The starting design is a 68-residue minibinder set against a phosphoesterase from Ruminococcus, or possibly one domain of that enzyme. All structures and outcomes described here are computed predictions, and none comes from an assay.

Target: MRIVVFSDTHGNYAAMHKIIKRNGDADLFVFLGDGLSEFRKLKAHYLDNTMICVKGNCDYDKELPESMVYVLPDGKRMFLAHGDKWGVNFSVENIYEKAKEEECQFALFGHTHKRFYEQRGTMMILNPGSAGQPRDGKPPCYAWLDITPMGVIYNYVDL

Starting design: GAADDDDDAVTARGVGVFLPAENVAKLKNVDDLREYLERLYEEGKKSLSPRTAEALKELIEEIVRAAQ

Predicted complex (target, then binder):
């Protein structure tokens, strides 16, 4: 199962379009916020793709959640949050504790505009970086996850 | 490198793996680990580019060597 994870596009429609077009065979696209307007336009354009999102601190929407638990077809659980309400600029502790409480195997977050990966016990904690405005001295990027019965293969892809 | 080059959590040119701890705990020796990771490689390469599959193979060899 291929999951494409991206965040913090901040108006860069072309970057988001490139991510989706490059990964047309992905089973799921996960947008972690701060670019909701371009996400909605592209989701309407790519009707055959499964795309989910949470809203970020720069997004305005009454119905979209700031966090969610998404259950994958194999029963694995993902905690998704932009991260601004969870203190991710200081540490991943609050995201980790909430994801653990929700019995998740994945915790995916954004907001920092910095790539991040950590394995903590049975949980994979990941930030895909920023597709629009990176703050880690690296190119704009996204991540993909290949979930297999044996484990997860992941990578960051430069835009 | 640059001033921020100590970020070991990011593999900009390579691929990473997350192995479920419960599966790893059942492995009795390095040969079982190698077999497990070879199965991961065979599953992964079905959807990976040739360059990414090569990077995965190199990572797996590094993991096995470190476990010896």
């Amino acid at each position: 199962m291929r999951i494409v994870v991206f965040s913090d596009t901040h108006g860069n429609y072309a970057a988001m379009h490139k991510i989706i077009k490059r990964n047309g065979d992905a089973d799921l696209f996960v947008f972690l916020g701060d670019g909701l307007s371009e996400f909605r336009k592209l989701k309407a354009h790519y009707l055959d793709n499964t795309m989910i999102c949470v809203k970020g601190n720069c997004d305005y929407d009454k119905e979209l959640p700031e966090s969610m638990v998404y259950v994958l077809p194999d029963g694995k659980r993902m905690f998704l949050a932009h991260g601004d309400k969870w203190g991710v600029n200081f540490s991943v502790e609050n995201i980790y504790e909430k994801a653990k409480e929700e019995e998740c195997q994945f915790a995916l977050f954004g907001h920092t505009h910095k790539r991040f990966y950590e394995q903590r016990g049975t949980m994979m904690i990941l930030n895909p970086g920023s597709a629009g405005q990176p703050r880690d001295g690296k190119p704009p990027c996204y991540a993909w996850l290949d979930i297999t019965p044996m484990g997860v293969i992941y990578n960051y892809v430069d835009l | 490198g640059a001033a921020d080059d100590d970020d070991d959590a990011v593999t900009a040119r390579g691929v990473g793996v997350f192995l479920p701890a419960e599966n790893v705990a059942k492995l009795k020796n390095v040969d079982d680990l190698r077999e497990y990771l070879e199965r991961l490689y065979e599953e992964g390469k079905k959807s990976l580019s040739p360059r990414t599959a090569e990077a995965l193979k190199e990572l797996i060899e590094e993991i096995v060597r470190a476990a010896q």

A short binder strand pairs with a target strand, Gly16 making backbone hydrogen bonds to target Tyr154 and Phe18 to target Val152. From the binder's third helix, Tyr36, Arg39, Leu40 and Glu43 cover the target segment from Thr148 to Ile153, while Ser47 bonds to target Arg2 and Asp146. Binder Leu48 and Thr52 rest on target Trp144, and Leu56 on target Ile153.

Each mutant is compared with the reference, the best design up to that point. Residues numbered above 68 belong to the target, and lower numbers belong to the binder unless marked otherwise.

## Mutant 1: S47A and L56K

The mutant carrying S47A and L56K is predicted to bind far worse. Ala47 keeps neither of the serine's bonds, to target Arg2 and Asp146, and Lys56 gives up the leucine's contact with Ile153. The binder shifts, bringing Tyr41 to Ile153 and taking Thr52 off Trp144. Losing a hydroxyl and charging a nonpolar contact could both contribute.

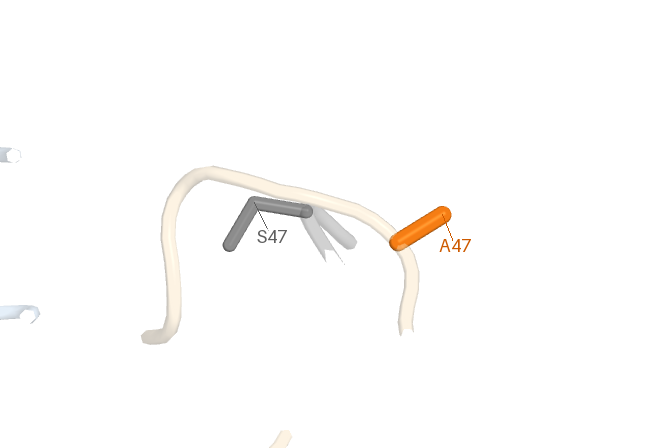
S47A, with the old binder laid onto the new pose and no target residue near enough to draw; close-ups show old side chains in gray, new ones in orange and target residues in blue. These views use one predicted model apiece and draw its polar contacts as dashes; some don't hold up in repeat predictions, and the text doesn't count them.

## Mutant 2: V10R and F18S

Swapped into the reference, V10R and F18S sharply impair predicted binding. Val10, in the first helix, grazes Tyr156, whereas Arg10 finds no steady partner. Ser18 preserves the strand pairing and bonds to Gln119, but loses the ring's packing against Gln119, Thr122, Met123, Met124 and Val152. The cost cannot be assigned to either mutation alone.

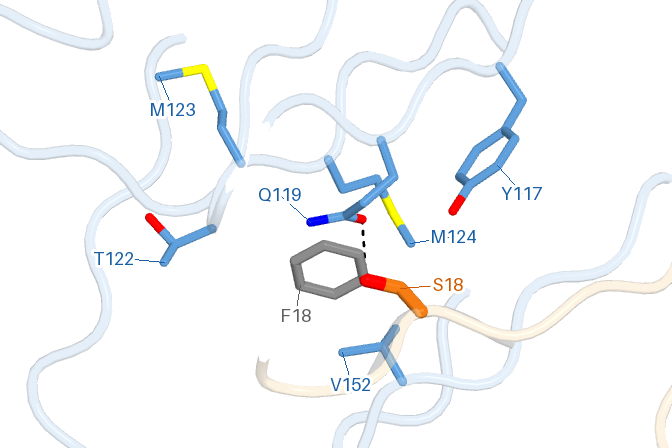
F18S with target Tyr117, Gln119, Thr122, Met123, Met124 and Val152.

## Mutant 3: A9F and L40N

With A9F and L40N, modelled binding worsens greatly, and no reliable placement of the binder emerges. Ala9 has no steady target contact to lose, but Leu40 nestles among Thr148, Met150, Gly151 and Ile153. A polar amide probably suits this largely nonpolar patch poorly, although the bulky Phe9 may also interfere.

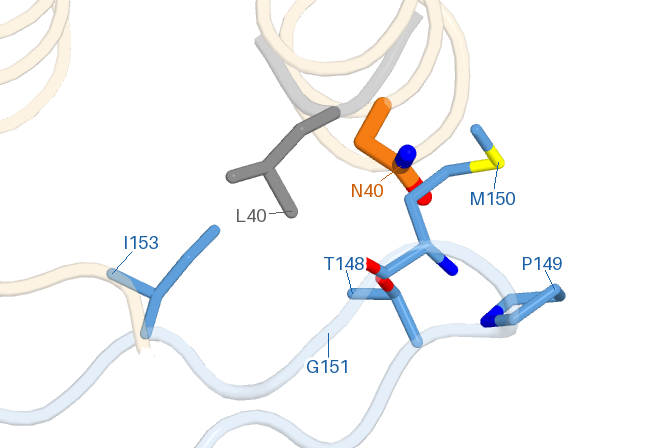
L40N laid onto the reference pose, with target Thr148, Pro149, Met150, Gly151 and Ile153.

## Mutant 4: V15A and F18Y

For V15A and F18Y, the computed outcome is strongly negative, and the binding mode becomes uncertain. Alanine shortens the loop side chain that lies against Asn155. Tyrosine adds a hydroxyl to the ring beside Met124, where it may lack room or a bonding partner.

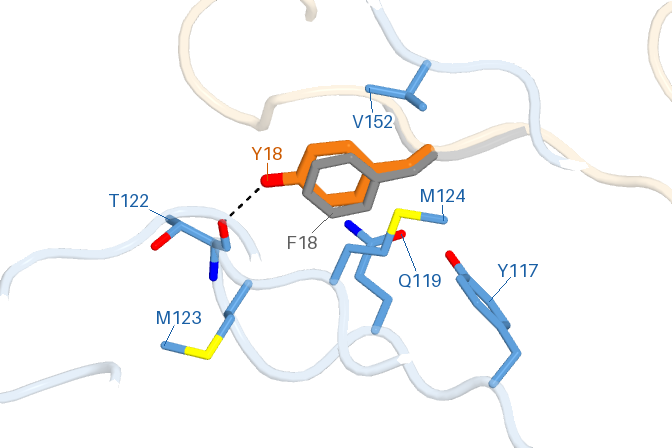
F18Y with target Tyr117, Gln119, Thr122, Met123, Met124 and Val152.

## Mutant 5: A12L and Y36V

If A12L and Y36V are introduced, the mutant is expected to roughly match the reference, which is retained. Position 12 stays clear of the target. Val36 only brushes Met150, losing the tyrosine's bond to its backbone, and contacts with Thr148, Asp146 and Trp144 also lapse. New ones may compensate: Asn23 bonds to the Met150 backbone, Gly14 pairs with Tyr156, and Glu22 meets Thr122.

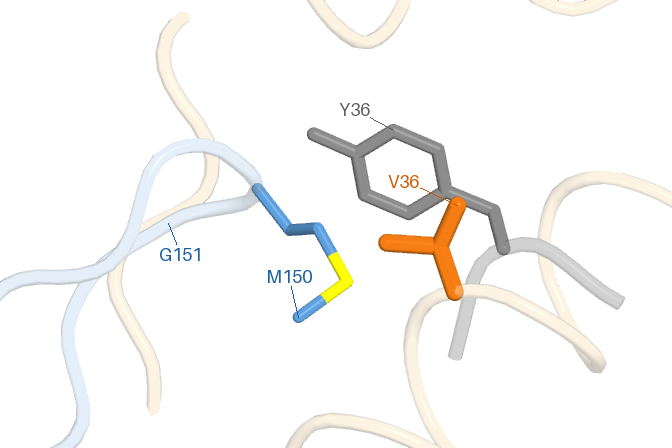
Y36V with target Met150 and Gly151.

## Mutant 6: P20E and R39Y

The P20E and R39Y mutant is predicted to bind much more weakly. Glu20 keeps the proline's contact with Gly151 and adds a salt bridge to Lys76, while Tyr39 lies on Met150 as the arginine does. The binder shifts, however, gaining contacts at Tyr117, Tyr156 and Met150 but losing those of Ser47, Thr52 and Leu56. A new salt bridge need not pay for a rearranged interface.

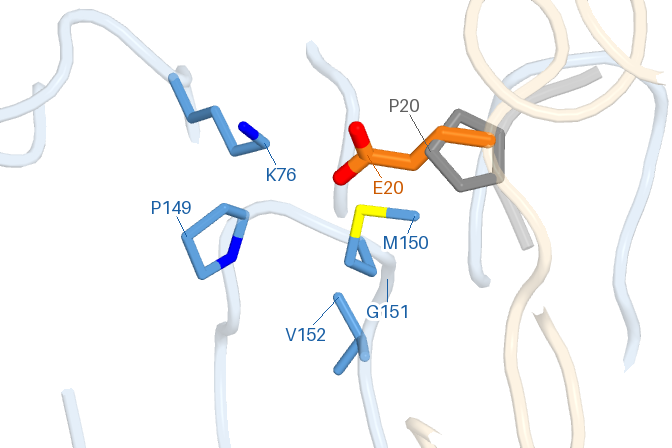
P20E with target Lys76, Pro149, Met150, Gly151 and Val152.

## Mutant 7: A9V and G16V

Placed in the reference, A9V and G16V severely reduce predicted binding and leave the complex poorly defined. Position 9 lies off the interface, whereas Gly16 pairs with Tyr154. Valine usually suits strands, but its branch next to the backbone may crowd this pairing.

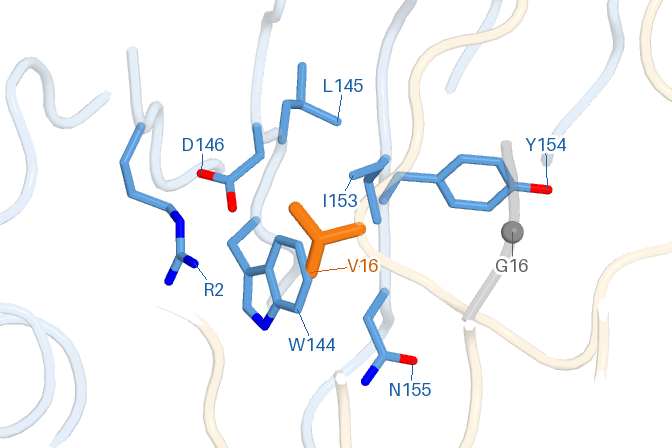
G16V laid onto the reference pose, with target residues including Trp144, Ile153, Tyr154 and Asn155.

## Mutant 8: F18T and S47E

Under F18T and S47E, computed binding falls steeply, with no dependable docked arrangement. Threonine replaces the strand's broad ring with a small, branched group. Glutamate puts a negative charge where Ser47 bonds to Asp146, so repulsion is plausible, though untested on its own.

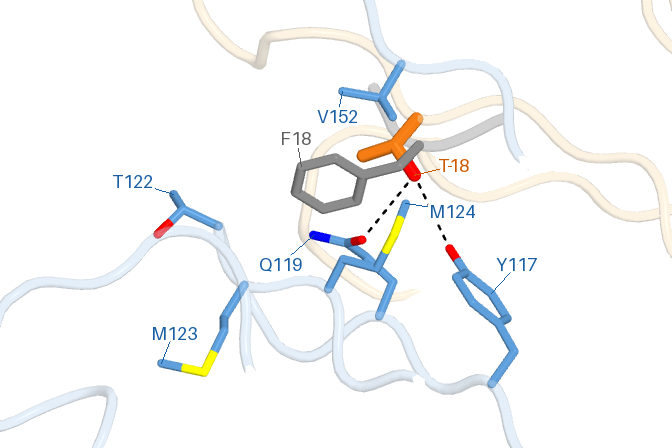
F18T with target Tyr117, Gln119, Thr122, Met123, Met124 and Val152.

## Mutant 9: N23D and L40A

For N23D and L40A, the prediction is heavily unfavorable, and the binder's position is unresolved. Asn23, in the second helix, only skims Pro149. The likelier cause is Ala40, nonpolar but probably too short to fill the leucine's place between Met150 and Ile153.

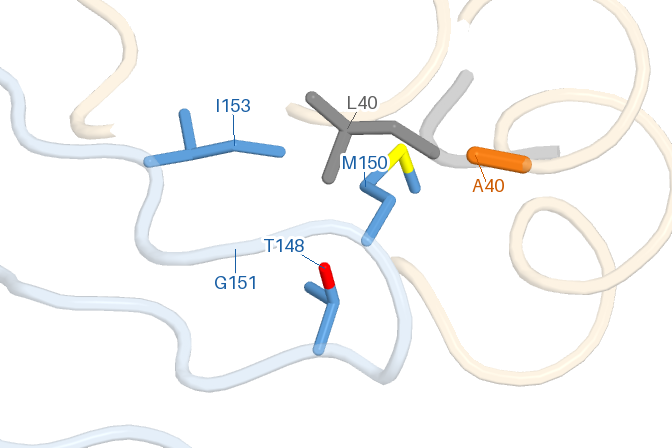
L40A with target Thr148, Met150, Gly151 and Ile153.

## Mutant 10: T11Q and S47R

If T11Q and S47R go in, the reference is predicted to be outperformed, and both mutations are carried forward. Gln11, like the threonine, lightly touches Tyr156. Arg47 trades the serine's bonds for a salt bridge to target Asp27 and a hydrogen bond to the backbone of target Asp25. Reaching this acidic loop probably outweighs the nearby positive charge of target Arg2.

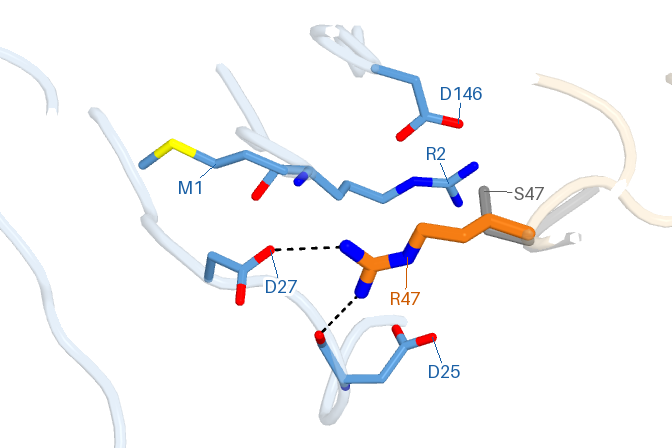
S47R with target Met1, Arg2, Asp25, Asp27 and Asp146.

## Mutant 11: G16L and L19Y

Bearing G16L and L19Y, the binder is expected to bind far less well, and it finds no convincing position. The mutations affect Gly16, paired with Tyr154, and Leu19, whose backbone bonds to Gln119. Added bulk at either end of the short strand may disturb these main-chain bonds.

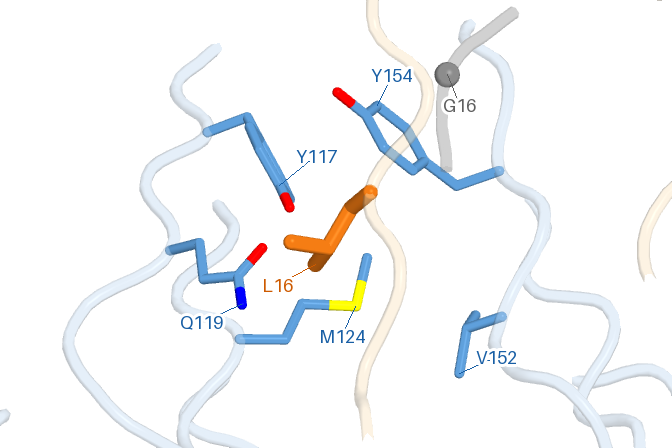
G16L laid onto the reference pose, with target Tyr117, Gln119, Met124, Val152 and Tyr154.

## Mutant 12: Q11L and R47H

Substituted into the reference, Q11L and R47H impair modelled binding. Leu11 loses a faint contact with Tyr156, while Val15 settles against Asn155. His47 makes a backbone bond to target Arg2 but no longer engages target Asp25 or Asp27. Histidine is shorter and mostly uncharged, so the result supports a role for arginine's reach and charge.

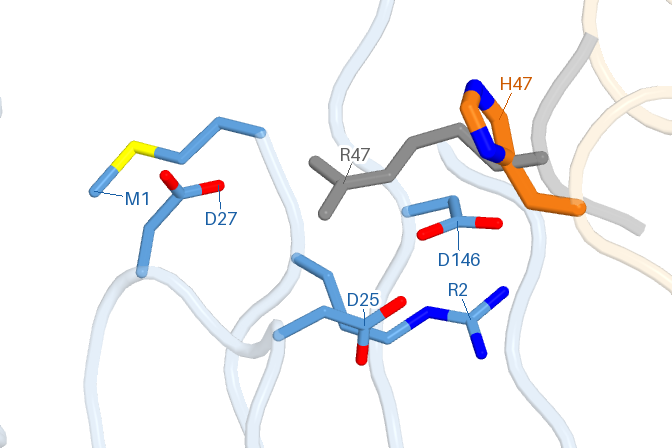
R47H with target Met1, Arg2, Asp25, Asp27 and Asp146.

## Mutant 13: G16K and F18S

With G16K and F18S, predicted binding improves, and this mutant becomes the reference. Lys16 keeps the backbone pairing, lies along Tyr154 and bonds to Asn155. Ser18 stays paired with Val152, bonds to Tyr117 and Gln119, and fits against Tyr117, Met124 and Tyr154. The contacts of Leu19 and Pro20 fade, while Ala21 pairs with Gly121 and Glu22 meets Thr122.

F18S also appears in the unfavorable mutant 2, so its value seems to depend on context. Removing the ring may let the strand settle differently, with the unbranched lysine supplying contact that glycine cannot.

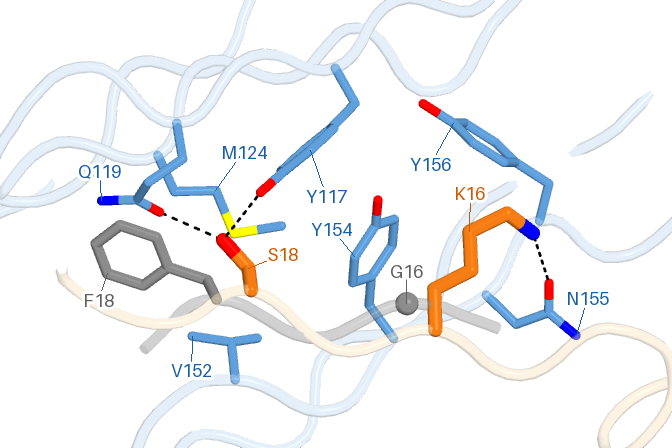
F18S and G16K with target Tyr117, Gln119, Met124, Val152, Tyr154, Asn155 and Tyr156.

## Mutant 14: A3I and R39E

For A3I and R39E, the computed outcome is essentially flat, and neither is kept. Ile3, near the binder's N-terminus, gains a contact with target Arg22. Glu39 rests on Met150 just as the arginine does, suggesting that charge matters little here.

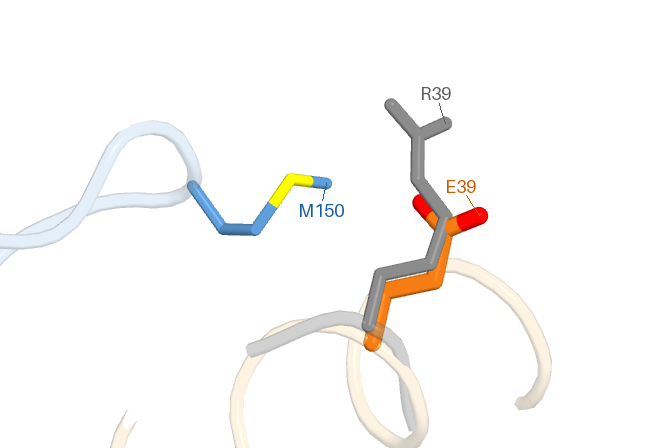
R39E with target Met150.

## Mutant 15: A21P and L40R

If A21P and L40R are made, the reference is predicted to remain much the better binder, and the mutant has no well-defined placement. Proline lacks the backbone NH with which Ala21 could bond to Gly121. Arginine brings a charge to the leucine's site among Met150, Gly151 and Ile153. Either could be enough.

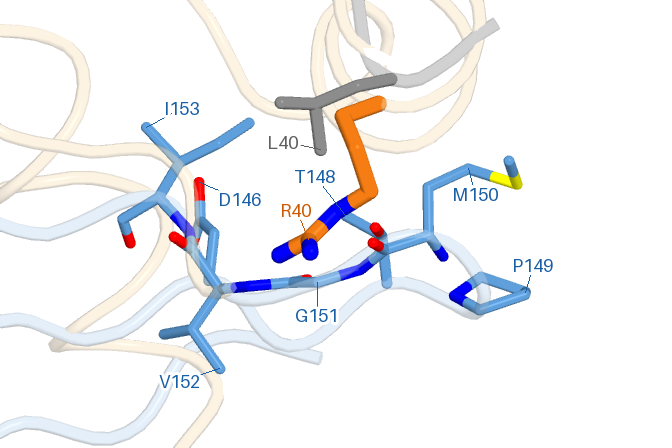
L40R laid onto the reference pose, with target Asp146 and Thr148 through Ile153.

## Mutant 16: L19M and L48H

The mutant with L19M and L48H is predicted to bind far worse. Position 19 is marginal before and after. His48 still touches Ile153 but leaves Trp144, and Arg47 comes away from Asp146, although Gln11 gains a backbone bond to Trp144. The polar ring is probably a poor substitute for leucine on this hydrophobic surface.

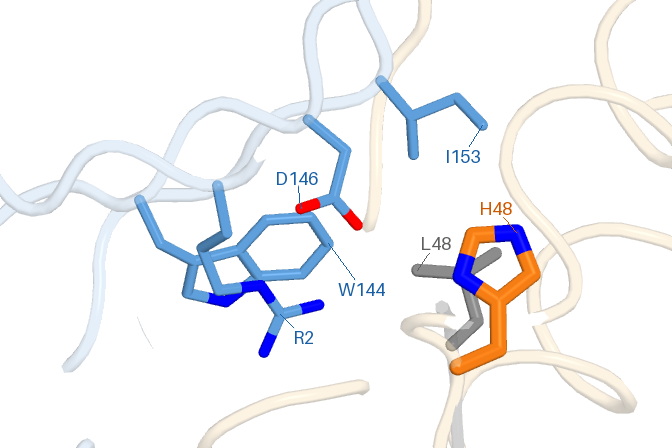
L48H with target Arg2, Trp144, Asp146 and Ile153.

## Mutant 17: E43Q and L56W

Brought into the reference, E43Q and L56W greatly weaken computed binding and leave the pose in doubt. Glutamine preserves the shape of Glu43, which lies against Thr148 and Pro149, but removes its charge. Tryptophan is the more drastic change and may overfill the space that Leu56 occupies beside Ile153.

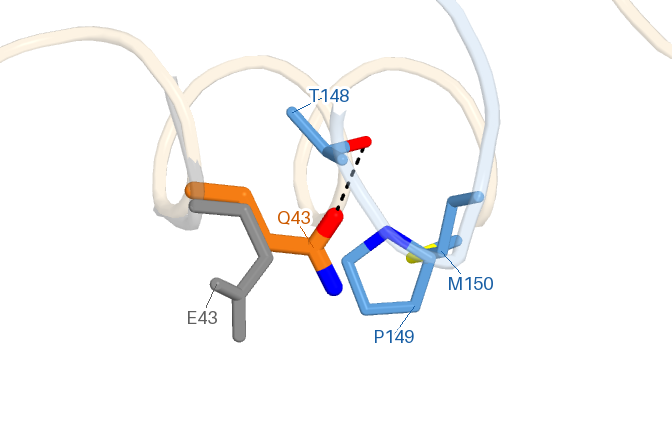
E43Q with target Thr148, Pro149 and Met150.

## Mutant 18: K16T and E22Q

With K16T and E22Q, predicted binding drops substantially. Gln22 keeps its contact with Thr122. Thr16 still pairs with and touches Tyr154, but loses the lysine's bond to Asn155, which the Gly14 backbone now engages. Ser18 also parts from Tyr154. Lysine's reach probably matters, though these modest changes do not fully explain so large a drop.

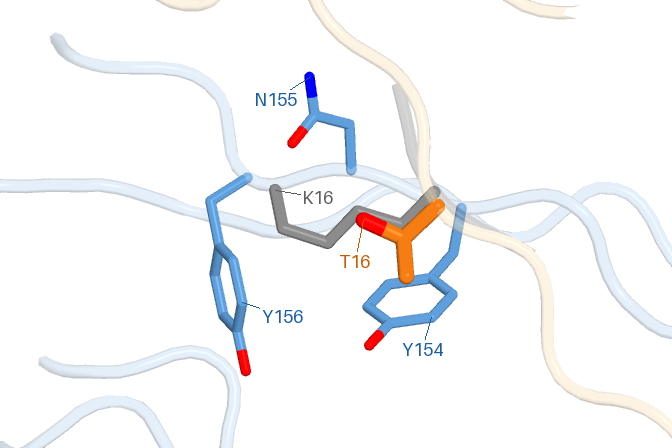
K16T with target Tyr154, Asn155 and Tyr156.

## The final design and the target's preferences

The best design is mutant 13, carrying T11Q, G16K, F18S and S47R. It is predicted to bind far better than the start, with a confidently modelled interface.

Final design: GAADDDDDAVQARGVKVSLPAENVAKLKNVDDLREYLERLYEEGKKRLSPRTAEALKELIEEIVRAAQ

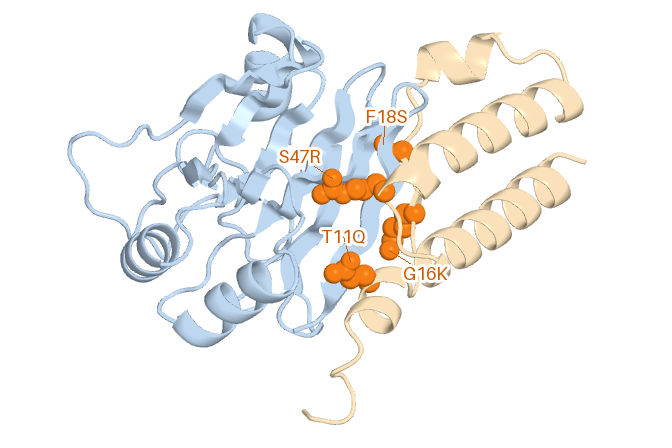
The final complex, with the target in pale blue, the binder in pale orange and side chains that differ from the start as orange spheres.

Because mutations come in pairs, preferences at single positions remain inferences. The predictions favor a binder strand paired with target Val152 and Tyr154, combining a long, unbranched lysine at position 16 with a small, hydrogen-bonding serine at 18. They also favor Arg47, reaching toward target Asp25 and Asp27, and leucines at 40, 48 and 56 around target Ile153, with Leu48 also covering Trp144. Positions 36 and 39, beside Met150, appear more tolerant.

The predictions disfavor mutants with valine, leucine or threonine at 16, with alanine, glutamate or histidine at 47, or with proline at 21. They most consistently disfavor replacing those three leucines, whether by polar, charged, much smaller or much larger residues.